Mutational analysis of a minibinder against a Streptomyces tyrosine phosphatase

A loop tyrosine, surrounded by binder side chains, is the most distinctive residue of the site examined here on the low molecular weight protein-tyrosine-phosphatase of Streptomyces coelicolor. The binder is a three-helix miniprotein of 69 residues. All structures and binding effects described below are computed predictions, and none has been measured.

Target sequence: MTYRVCFVCTGNICRSPMAEAVFRARVEDAGLGHLVEADSAGTGGWHEGEGADPRTEAVLADHGYGLDHAARQFQQSWFSRLDLVVALDAGHLRALRRLAPTERDAAKVRLLRSYDPAVAGGDLDVPDPYYGGRDGFEECLEMVEAASTGLLAAVREQVEGRAA

Starting binder sequence: RRRRPTEAELREIDALFEELKRAVEAPGSPRAAEIIRGIEEDQERVRHLRGAKPEDIKETIRAQIRKYQ

Backbone model:
């Protein structure tokens, strides 16, 4: 029995694979790899089957993260097996909540930057870097890293309650 | 504060999006209609995008077109 987290953006080639890679590294560093699983998906299917964007791969590699990725479109049926669905921006949040079959499932959807205490009261979106240059991808990684600390703490609390 | 693309730059960007849509449609994929709707949403979004240079936008679209060649 594992706690399952899925990160979701639009295409599943830029933001959400980056979030998956960073969070997985945090989970492994905390010794929680046997209790927590992370993956990612997109609200759209444009890139299904593709690897991550080369710019995402480059930024992750330059910062010591690994990623083995094939883009997938998020399916309604997945809500039943996921514990937490992490949206990269408000548009993703709204789309996922509309897709959720029940209010209980909709409550599984949270914004990534809601876990970053430094952003309290501010903009919780991770901007789409797709049409920008390298700087946008670096900024995306910084936002993801900052949010992952609080996310890990929240997930640890959940899995420690389950392990009894 | 970053500027938006000019109308001339938007015309160049729009031409590349049209080329991309043709490239997506040509193989007859069952997902082509969905992908084209996503491209059209992106085409509208980039008209208002702040902080992206027109040359970065164009190169991103060109890279996508190359996947179909």
């Amino acid at each position: 029995m594992t706690y399952r987290v899925c990160f979701v953006c639009t295409g599943n080639i830029c933001r959400s694979p980056m979030a998956e890679a960073v969070f997985r590294a945090r989970v492994e560093d905390a010794g929680l790899g046997h209790l927590v699983e992370a993956d990612s998906a997109g609200t759209g299917g444009w890139h299904e089957g593709e690897g991550a964007d080369p710019r995402t791969e480059a930024v992750l590699a330059d910062h010591g993260y690994g990623l083995d990725h094939a883009a997938r479109q998020f399916q309604q049926s997945w809500f039943s097996r996921l514990d937490l669905v992490v949206a990269l921006d408000a548009g993703h949040l709204r789309a996922l909540r509309r897709l959720a079959p029940t209010e209980r499932d909709a409550a599984k959807v949270r914004l990534l930057r809601s876990y970053d205490p430094a952003v309290a009261g501010g903009d919780l979106d991770v901007p789409d870097p797709y049409y920008g240059g390298r700087d946008g991808f670096e900024e995306c990684l910084e936002m993801v890293e900052a949010a992952s600390t609080g996310l890990l703490a929240a997930v640890r609390e959940q899995v420690e309650g389950r392990a009894a | 504060r970053r500027r938006r693309p000019t109308e001339a730059e938007l015309r160049e960007i729009d031409a590349l999006f049209e080329e991309l849509k043709r490239a997506v449609e040509a193989p007859g994929s069952p997902r082509a209609a969905e992908i084209i709707r996503g491209i059209e949403e992106d085409q509208e979004r980039v008209r208002h995008l702040r902080g992206a240079k027109p040359e970065d936008i164009k190169e991103t679209i060109r890279a996508q077109i190359r996947k179909y060649q």

In the starting model, this tyrosine, Tyr131, lies against binder residues Phe17, Asp42, Val46, Ile57 and Thr60, while its neighbour Tyr130 meets binder Thr60 and Gln64. Another target loop presents Trp46 to binder Ile35 and Ile39. Binder Arg31 and Lys67 form salt bridges with target Glu48 and Glu50, respectively. All mutations are in the binder, and each mutant is made from and compared with the baseline, meaning the best design so far.

(1) I39V leaves the modelled interface essentially unchanged. Valine at this helix 2 position rests against target Trp46 as isoleucine does, which suggests that the extra carbon is dispensable. Binder Arg31 exchanges its salt bridge with target Glu48 for a hydrogen bond to that residue's backbone. The starting design remains the baseline.

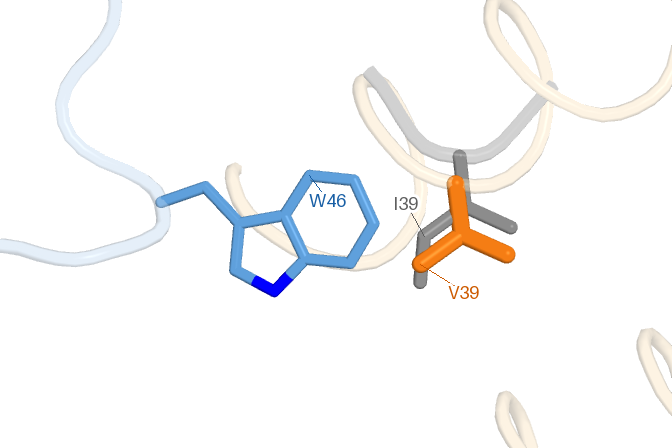
I39V beside target Trp46, with the old side chain in gray, the new one in orange and the target in blue. In every panel, a dashed line is a polar contact in that particular model; some don't hold up in repeat predictions, and the text doesn't count them.

(2) With I61L, in helix 3, the modelled interface is about as good as before. Isoleucine only grazes target Tyr131, whereas leucine sits against it, and binder Leu49 and Ile57 also gain contacts with that tyrosine. Losses elsewhere may offset this, among them the hydrogen bond from binder Thr60 to target Arg55. The mutation is not retained.

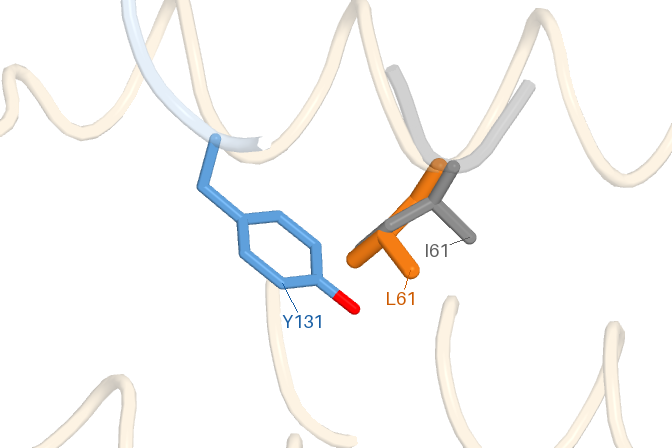
I61L shown with target Tyr131.

(3) R45Y, in helix 2, makes no appreciable difference to the modelled interface. Arginine has no persistent partner on the target, while the new ring lies against target Tyr131. Binder Arg31 again trades its salt bridge with target Glu48 for a backbone hydrogen bond. The added aromatic contact is not enough here to displace the baseline.

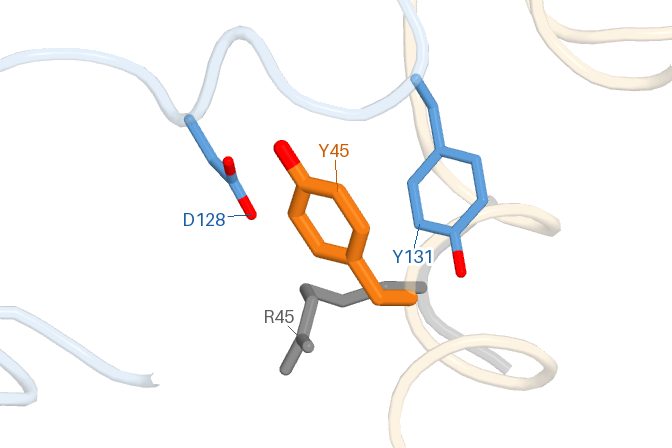
R45Y near target Asp128 and Tyr131.

(4) When I39V is combined with D56N, the modelled interface deteriorates. Val39 still meets target Trp46. In helix 3, Asn56 stays against target Gly132 but lacks the aspartate's hydrogen bond to the backbone of target Gly133. Since I39V alone is neutral, D56N is the likelier cause, plausibly because a charged carboxylate accepts a backbone hydrogen bond better than a neutral amide does. Both mutations are dropped.

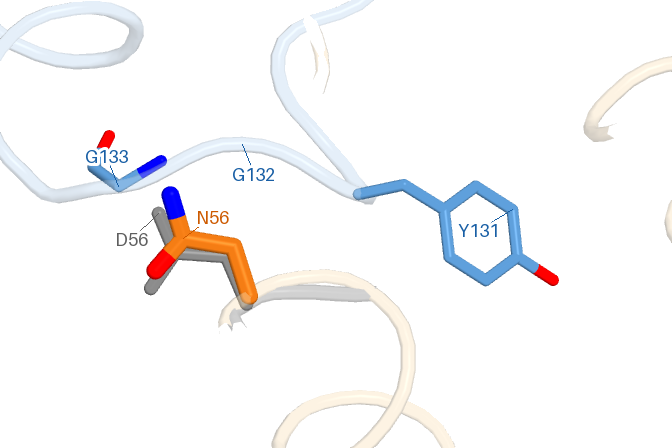
D56N beside target Tyr131, Gly132 and Gly133.

(5) D42V makes the modelled interface deteriorate sharply. Asp42, in helix 2, both touches target Tyr131 and hydrogen-bonds to it, a bond that a valine side chain cannot make. The mutant cannot be placed reliably on the target, so its contacts are unknown, but the result suggests that this polar interaction helps to position the binder. Asp42 is kept.

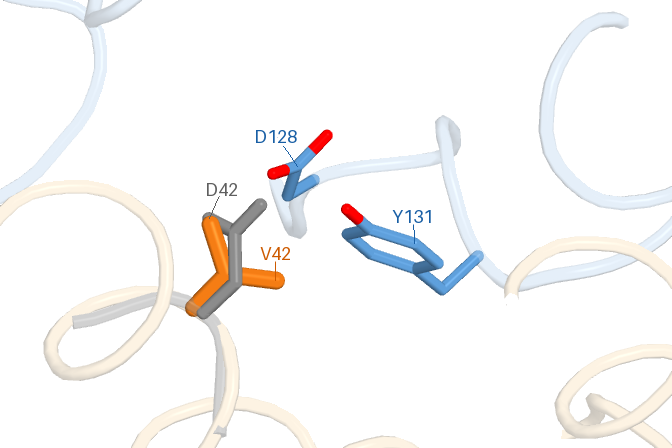
D42V with target Asp128 and Tyr131, the old binder superimposed on the new pose.

(6) With R31N, in helix 2, the modelled interface probably deteriorates. The shorter, uncharged asparagine gives up the salt bridge to target Glu48 and finds no lasting replacement. Hydrogen bonds from binder Asp56 to target Gly133 and from binder Thr60 to target Arg55 also disappear, although binder Arg45 now touches target Asp128. Arginine's reach and charge may both be useful, and it stays.

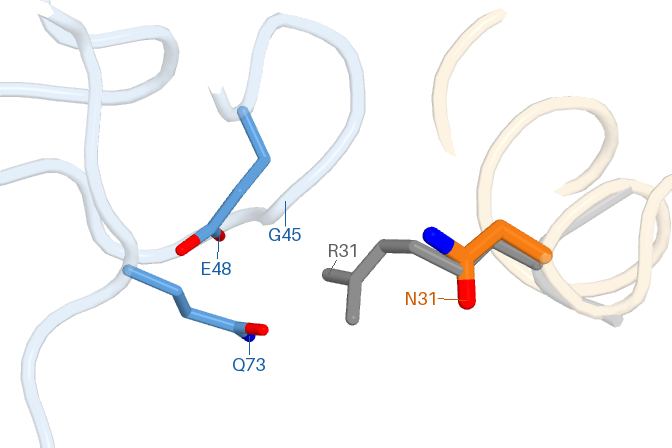
R31N with target Gly45, Glu48 and Gln73.

(7) G38F and I39M, made together in helix 2, leave the modelled interface at about the same level. Glycine hardly reaches target Trp46, while phenylalanine contacts both Trp46 and target Thr10. Methionine preserves the isoleucine's contact with Trp46. Binder Ile57 gains a main-chain hydrogen bond with target Tyr131, but binder Arg31 loses its salt bridge, so gains and losses may cancel. Neither mutation is carried forward.

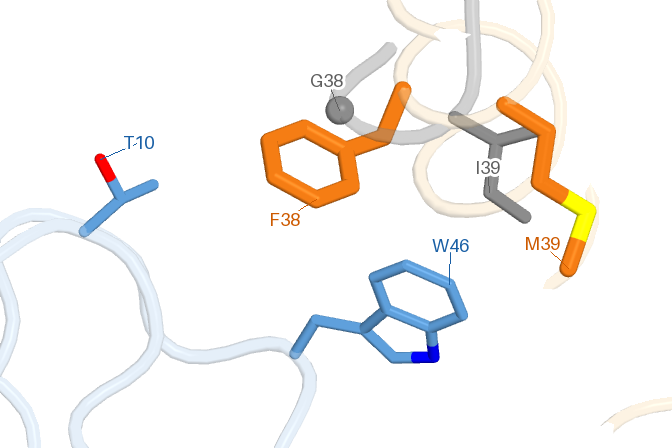
G38F and I39M with target Thr10 and Trp46.

(8) E34V is paired with R45Y, and the modelled interface improves. In helix 2, Glu34 hydrogen-bonds to the backbone of target Gly45, whereas valine only brushes Gly45 and Trp46. Binder Tyr45 again lies against target Tyr131. Because R45Y alone is neutral, the gain appears to need E34V, either by itself or in combination. A compact nonpolar residue may suit the edge of the tryptophan better than a carboxylate, though such light contacts explain little. This double mutant becomes the baseline.

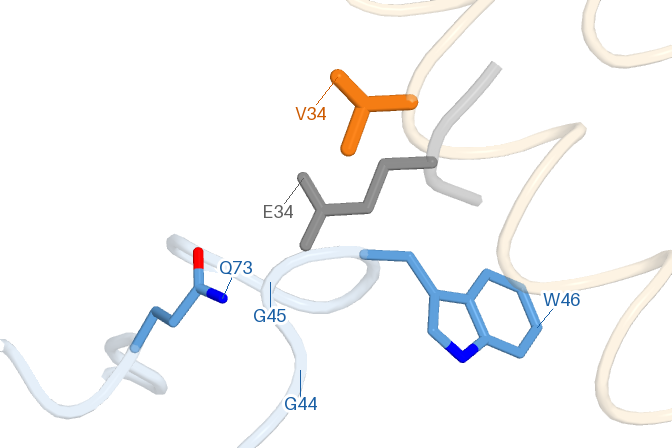
E34V with target Gly44, Gly45, Trp46 and Gln73.

(9) V34A shortens the new valine, and the modelled interface deteriorates. Alanine loses even the light contact with target Gly45 and Trp46, although binder Leu20 now reaches Trp46. The position seems to benefit from some nonpolar bulk as well as from the absence of charge. Val34 is retained.

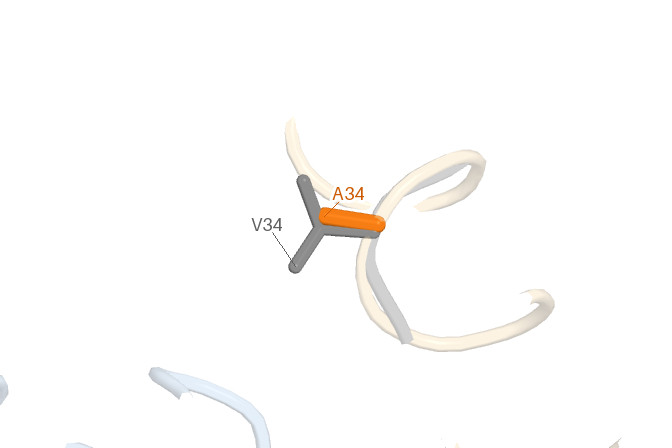
V34A with the old binder superimposed on the new pose and no target residue near enough to draw.

(10) I39M, now made alone, causes the modelled interface to deteriorate severely. Unlike isoleucine, methionine fails to hold contact with target Trp46. Binder Ile35 also leaves Trp46, binder Tyr45 leaves target Tyr131, and binder Arg31 loses its hydrogen bond to the target Gly45 backbone. New contacts, including a salt bridge from binder Arg2 to target Glu139, do not compensate. A rigid, branched side chain may seat the tryptophan more dependably, although mutant 7 shows that methionine is tolerated in other surroundings. Ile39 stays.

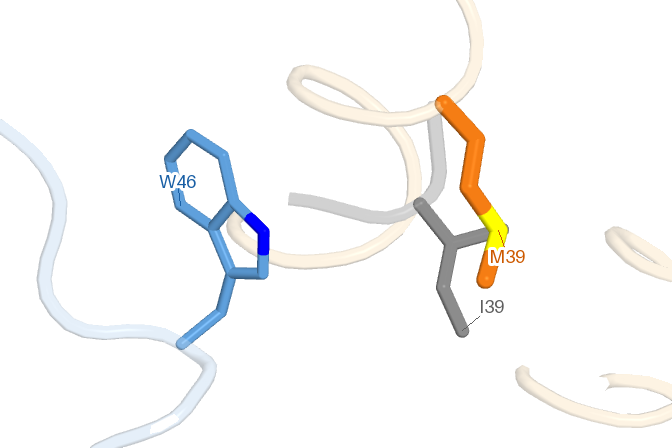
I39M shown with target Trp46.

(11) With I35M, one helical turn away, the modelled interface improves slightly. Both side chains rest on target Trp46, and no other contact changes. Flexible methionine may fit the indole ring a little more closely, but the contacts do not resolve the difference. Met35 enters the baseline.

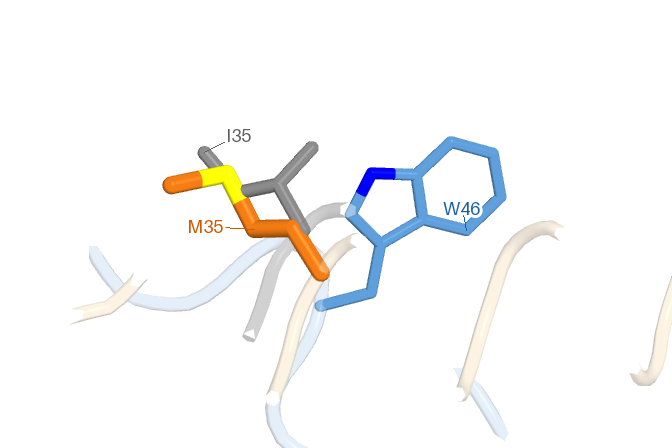
I35M shown with target Trp46.

(12) R31Y and G38Y are introduced together, and the modelled interface deteriorates greatly. In the baseline, Arg31 hydrogen-bonds to the target Gly45 backbone and lies along target Glu48, while Gly38 sits just at the edge of target Trp46. The mutant yields no dependable binding arrangement. Two new aromatic rings may crowd this target loop, but their effects cannot be separated here, and both are rejected.

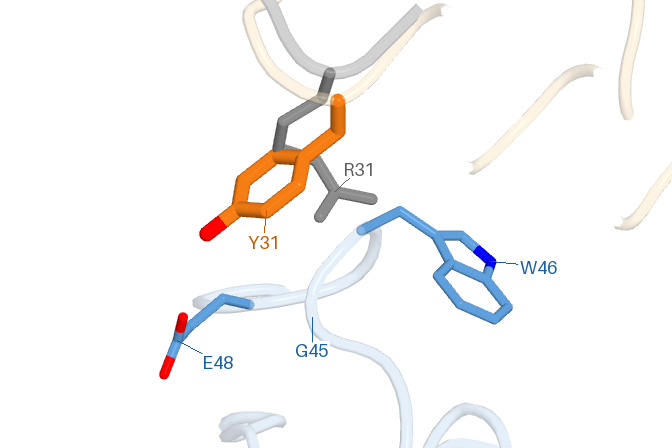
R31Y with target Gly45, Trp46 and Glu48, the old binder superimposed on the new pose.

(13) A52F, in the loop between helices 2 and 3, improves the modelled interface by a small margin. Alanine scarcely reaches target Tyr131, whereas phenylalanine lies against both Tyr131 and Gly132. Binder Leu49 also meets Tyr131, and binder Tyr45 gains a hydrogen bond to target Asp128. The larger ring plausibly extends the nonpolar enclosure around the target tyrosine. Phe52 is carried forward.

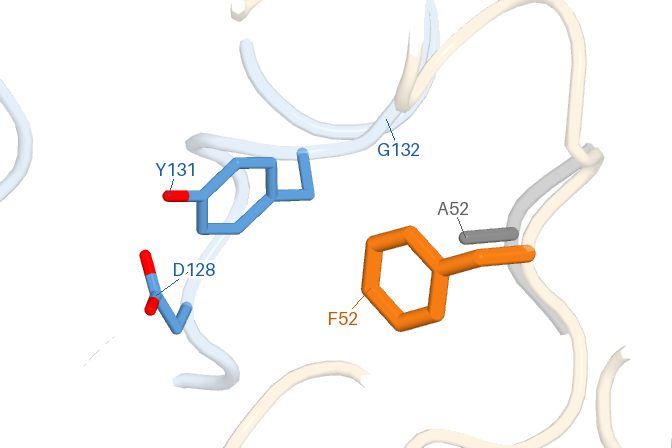
A52F with target Asp128, Tyr131 and Gly132.

(14) The reversion M35I has little net effect on the modelled interface. Isoleucine takes over the contact with target Trp46, binder Asp42 also touches that ring, and binder Arg31 regains its salt bridge with target Glu48. Read with mutant 11, this suggests that either hydrophobic residue serves and that methionine's advantage is marginal. The baseline keeps Met35.

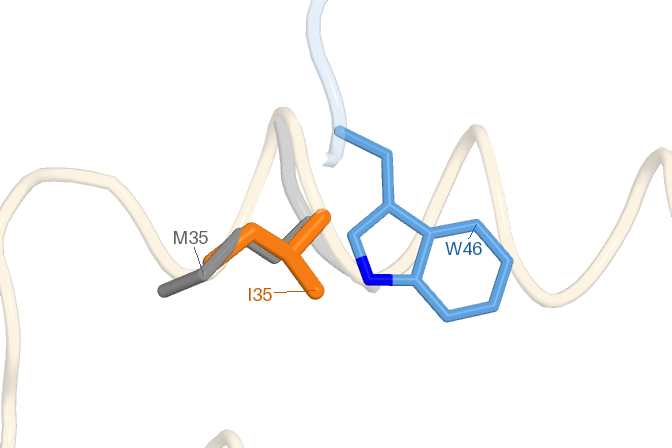
M35I shown with target Trp46.

(15) With G38Y alone, the modelled interface deteriorates steeply. Tyrosine makes fuller contact with target Trp46 than glycine does, but binder Met35 loses Trp46, and binder Arg31 and Val34 lose their contacts with target Gly45. Gains along helix 3, including a hydrogen bond from binder Thr60 to target Arg55, do not make up for this. The ring appears to win its contact by displacing its neighbours, and it is not kept.

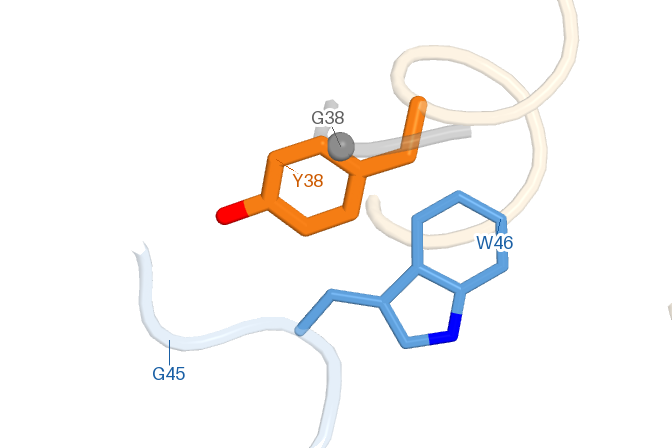
G38Y with target Gly45 and Trp46.

(16) P5L, in the binder's N-terminal loop, improves the modelled interface. Neither proline nor leucine has a sustained contact with the target, so the contacts do not explain the gain. An indirect effect on the backbone leading into helix 1 is possible. Leu5 joins the baseline.

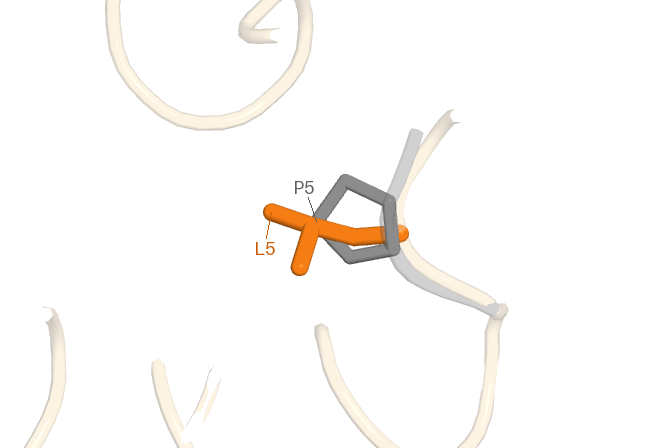
P5L, with no target residue near enough to draw.

(17) After G38L, the modelled interface deteriorates substantially. Leucine presses on target Trp46, which glycine only skims, but binder Leu20 and Val24 lose that ring and binder Arg31 loses its hydrogen bond to target Gly45. As with tyrosine, added bulk seems to disrupt the established packing. Phenylalanine's neutral result in mutant 7, alongside I39M on the starting design, suggests that the penalty depends on the surrounding residues. Gly38 is retained.

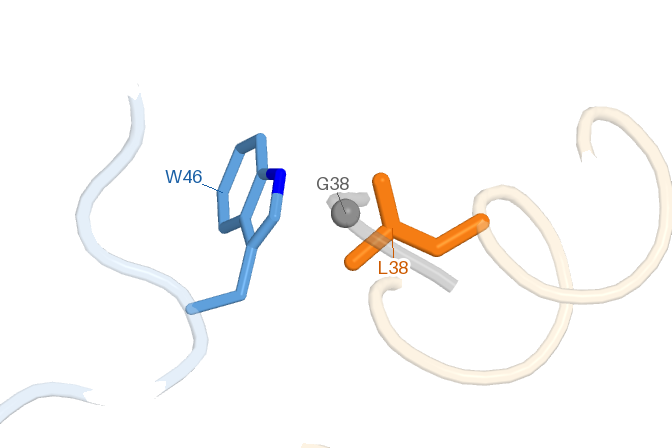
G38L shown with target Trp46.

The best design overall is mutant 16, which carries P5L, E34V, I35M, R45Y and A52F. Its modelled interface is greatly improved over the start and is predicted with confidence.

Final binder sequence: RRRRLTEAELREIDALFEELKRAVEAPGSPRAAVMIRGIEEDQEYVRHLRGFKPEDIKETIRAQIRKYQ

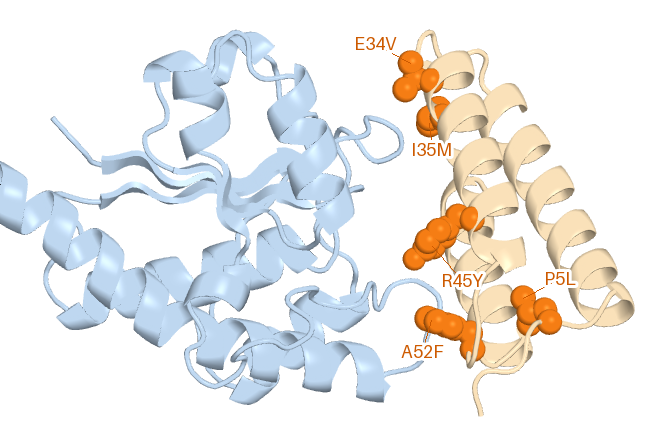
The whole final complex, with the target in pale blue, the binder in pale orange and the side chains that differ from the start as orange spheres.

The predictions favor a binder that encloses target Tyr131 and Trp46 in largely nonpolar side chains. Around Tyr131, these are binder Phe17, Tyr45, Val46, Phe52 and Ile57, with the aromatic ring at position 52 adding a small benefit. Around Trp46, they are binder Leu20 and Val24, methionine or isoleucine at 35, and a branched residue at 39, where valine matches isoleucine in the starting design. Valine is preferred at binder position 34, beside target Gly45. Leucine is preferred to proline at position 5, for reasons the contacts do not reveal.

The models also favor keeping the polar groups that frame this packing: binder Asp42 for its hydrogen bond to target Tyr131, and probably Asp56 for the target Gly133 backbone and Arg31 for target Gly45 and Glu48. Binder Thr60 and Gln64 hydrogen-bond to target Tyr130, and binder Lys67 pairs with target Glu50, although no mutant tests these positions. The predictions disfavor valine at binder position 42, alanine at 34 and, in the improved designs, methionine at 39 or a bulky replacement for Gly38, whose new contact with target Trp46 comes at the expense of existing ones.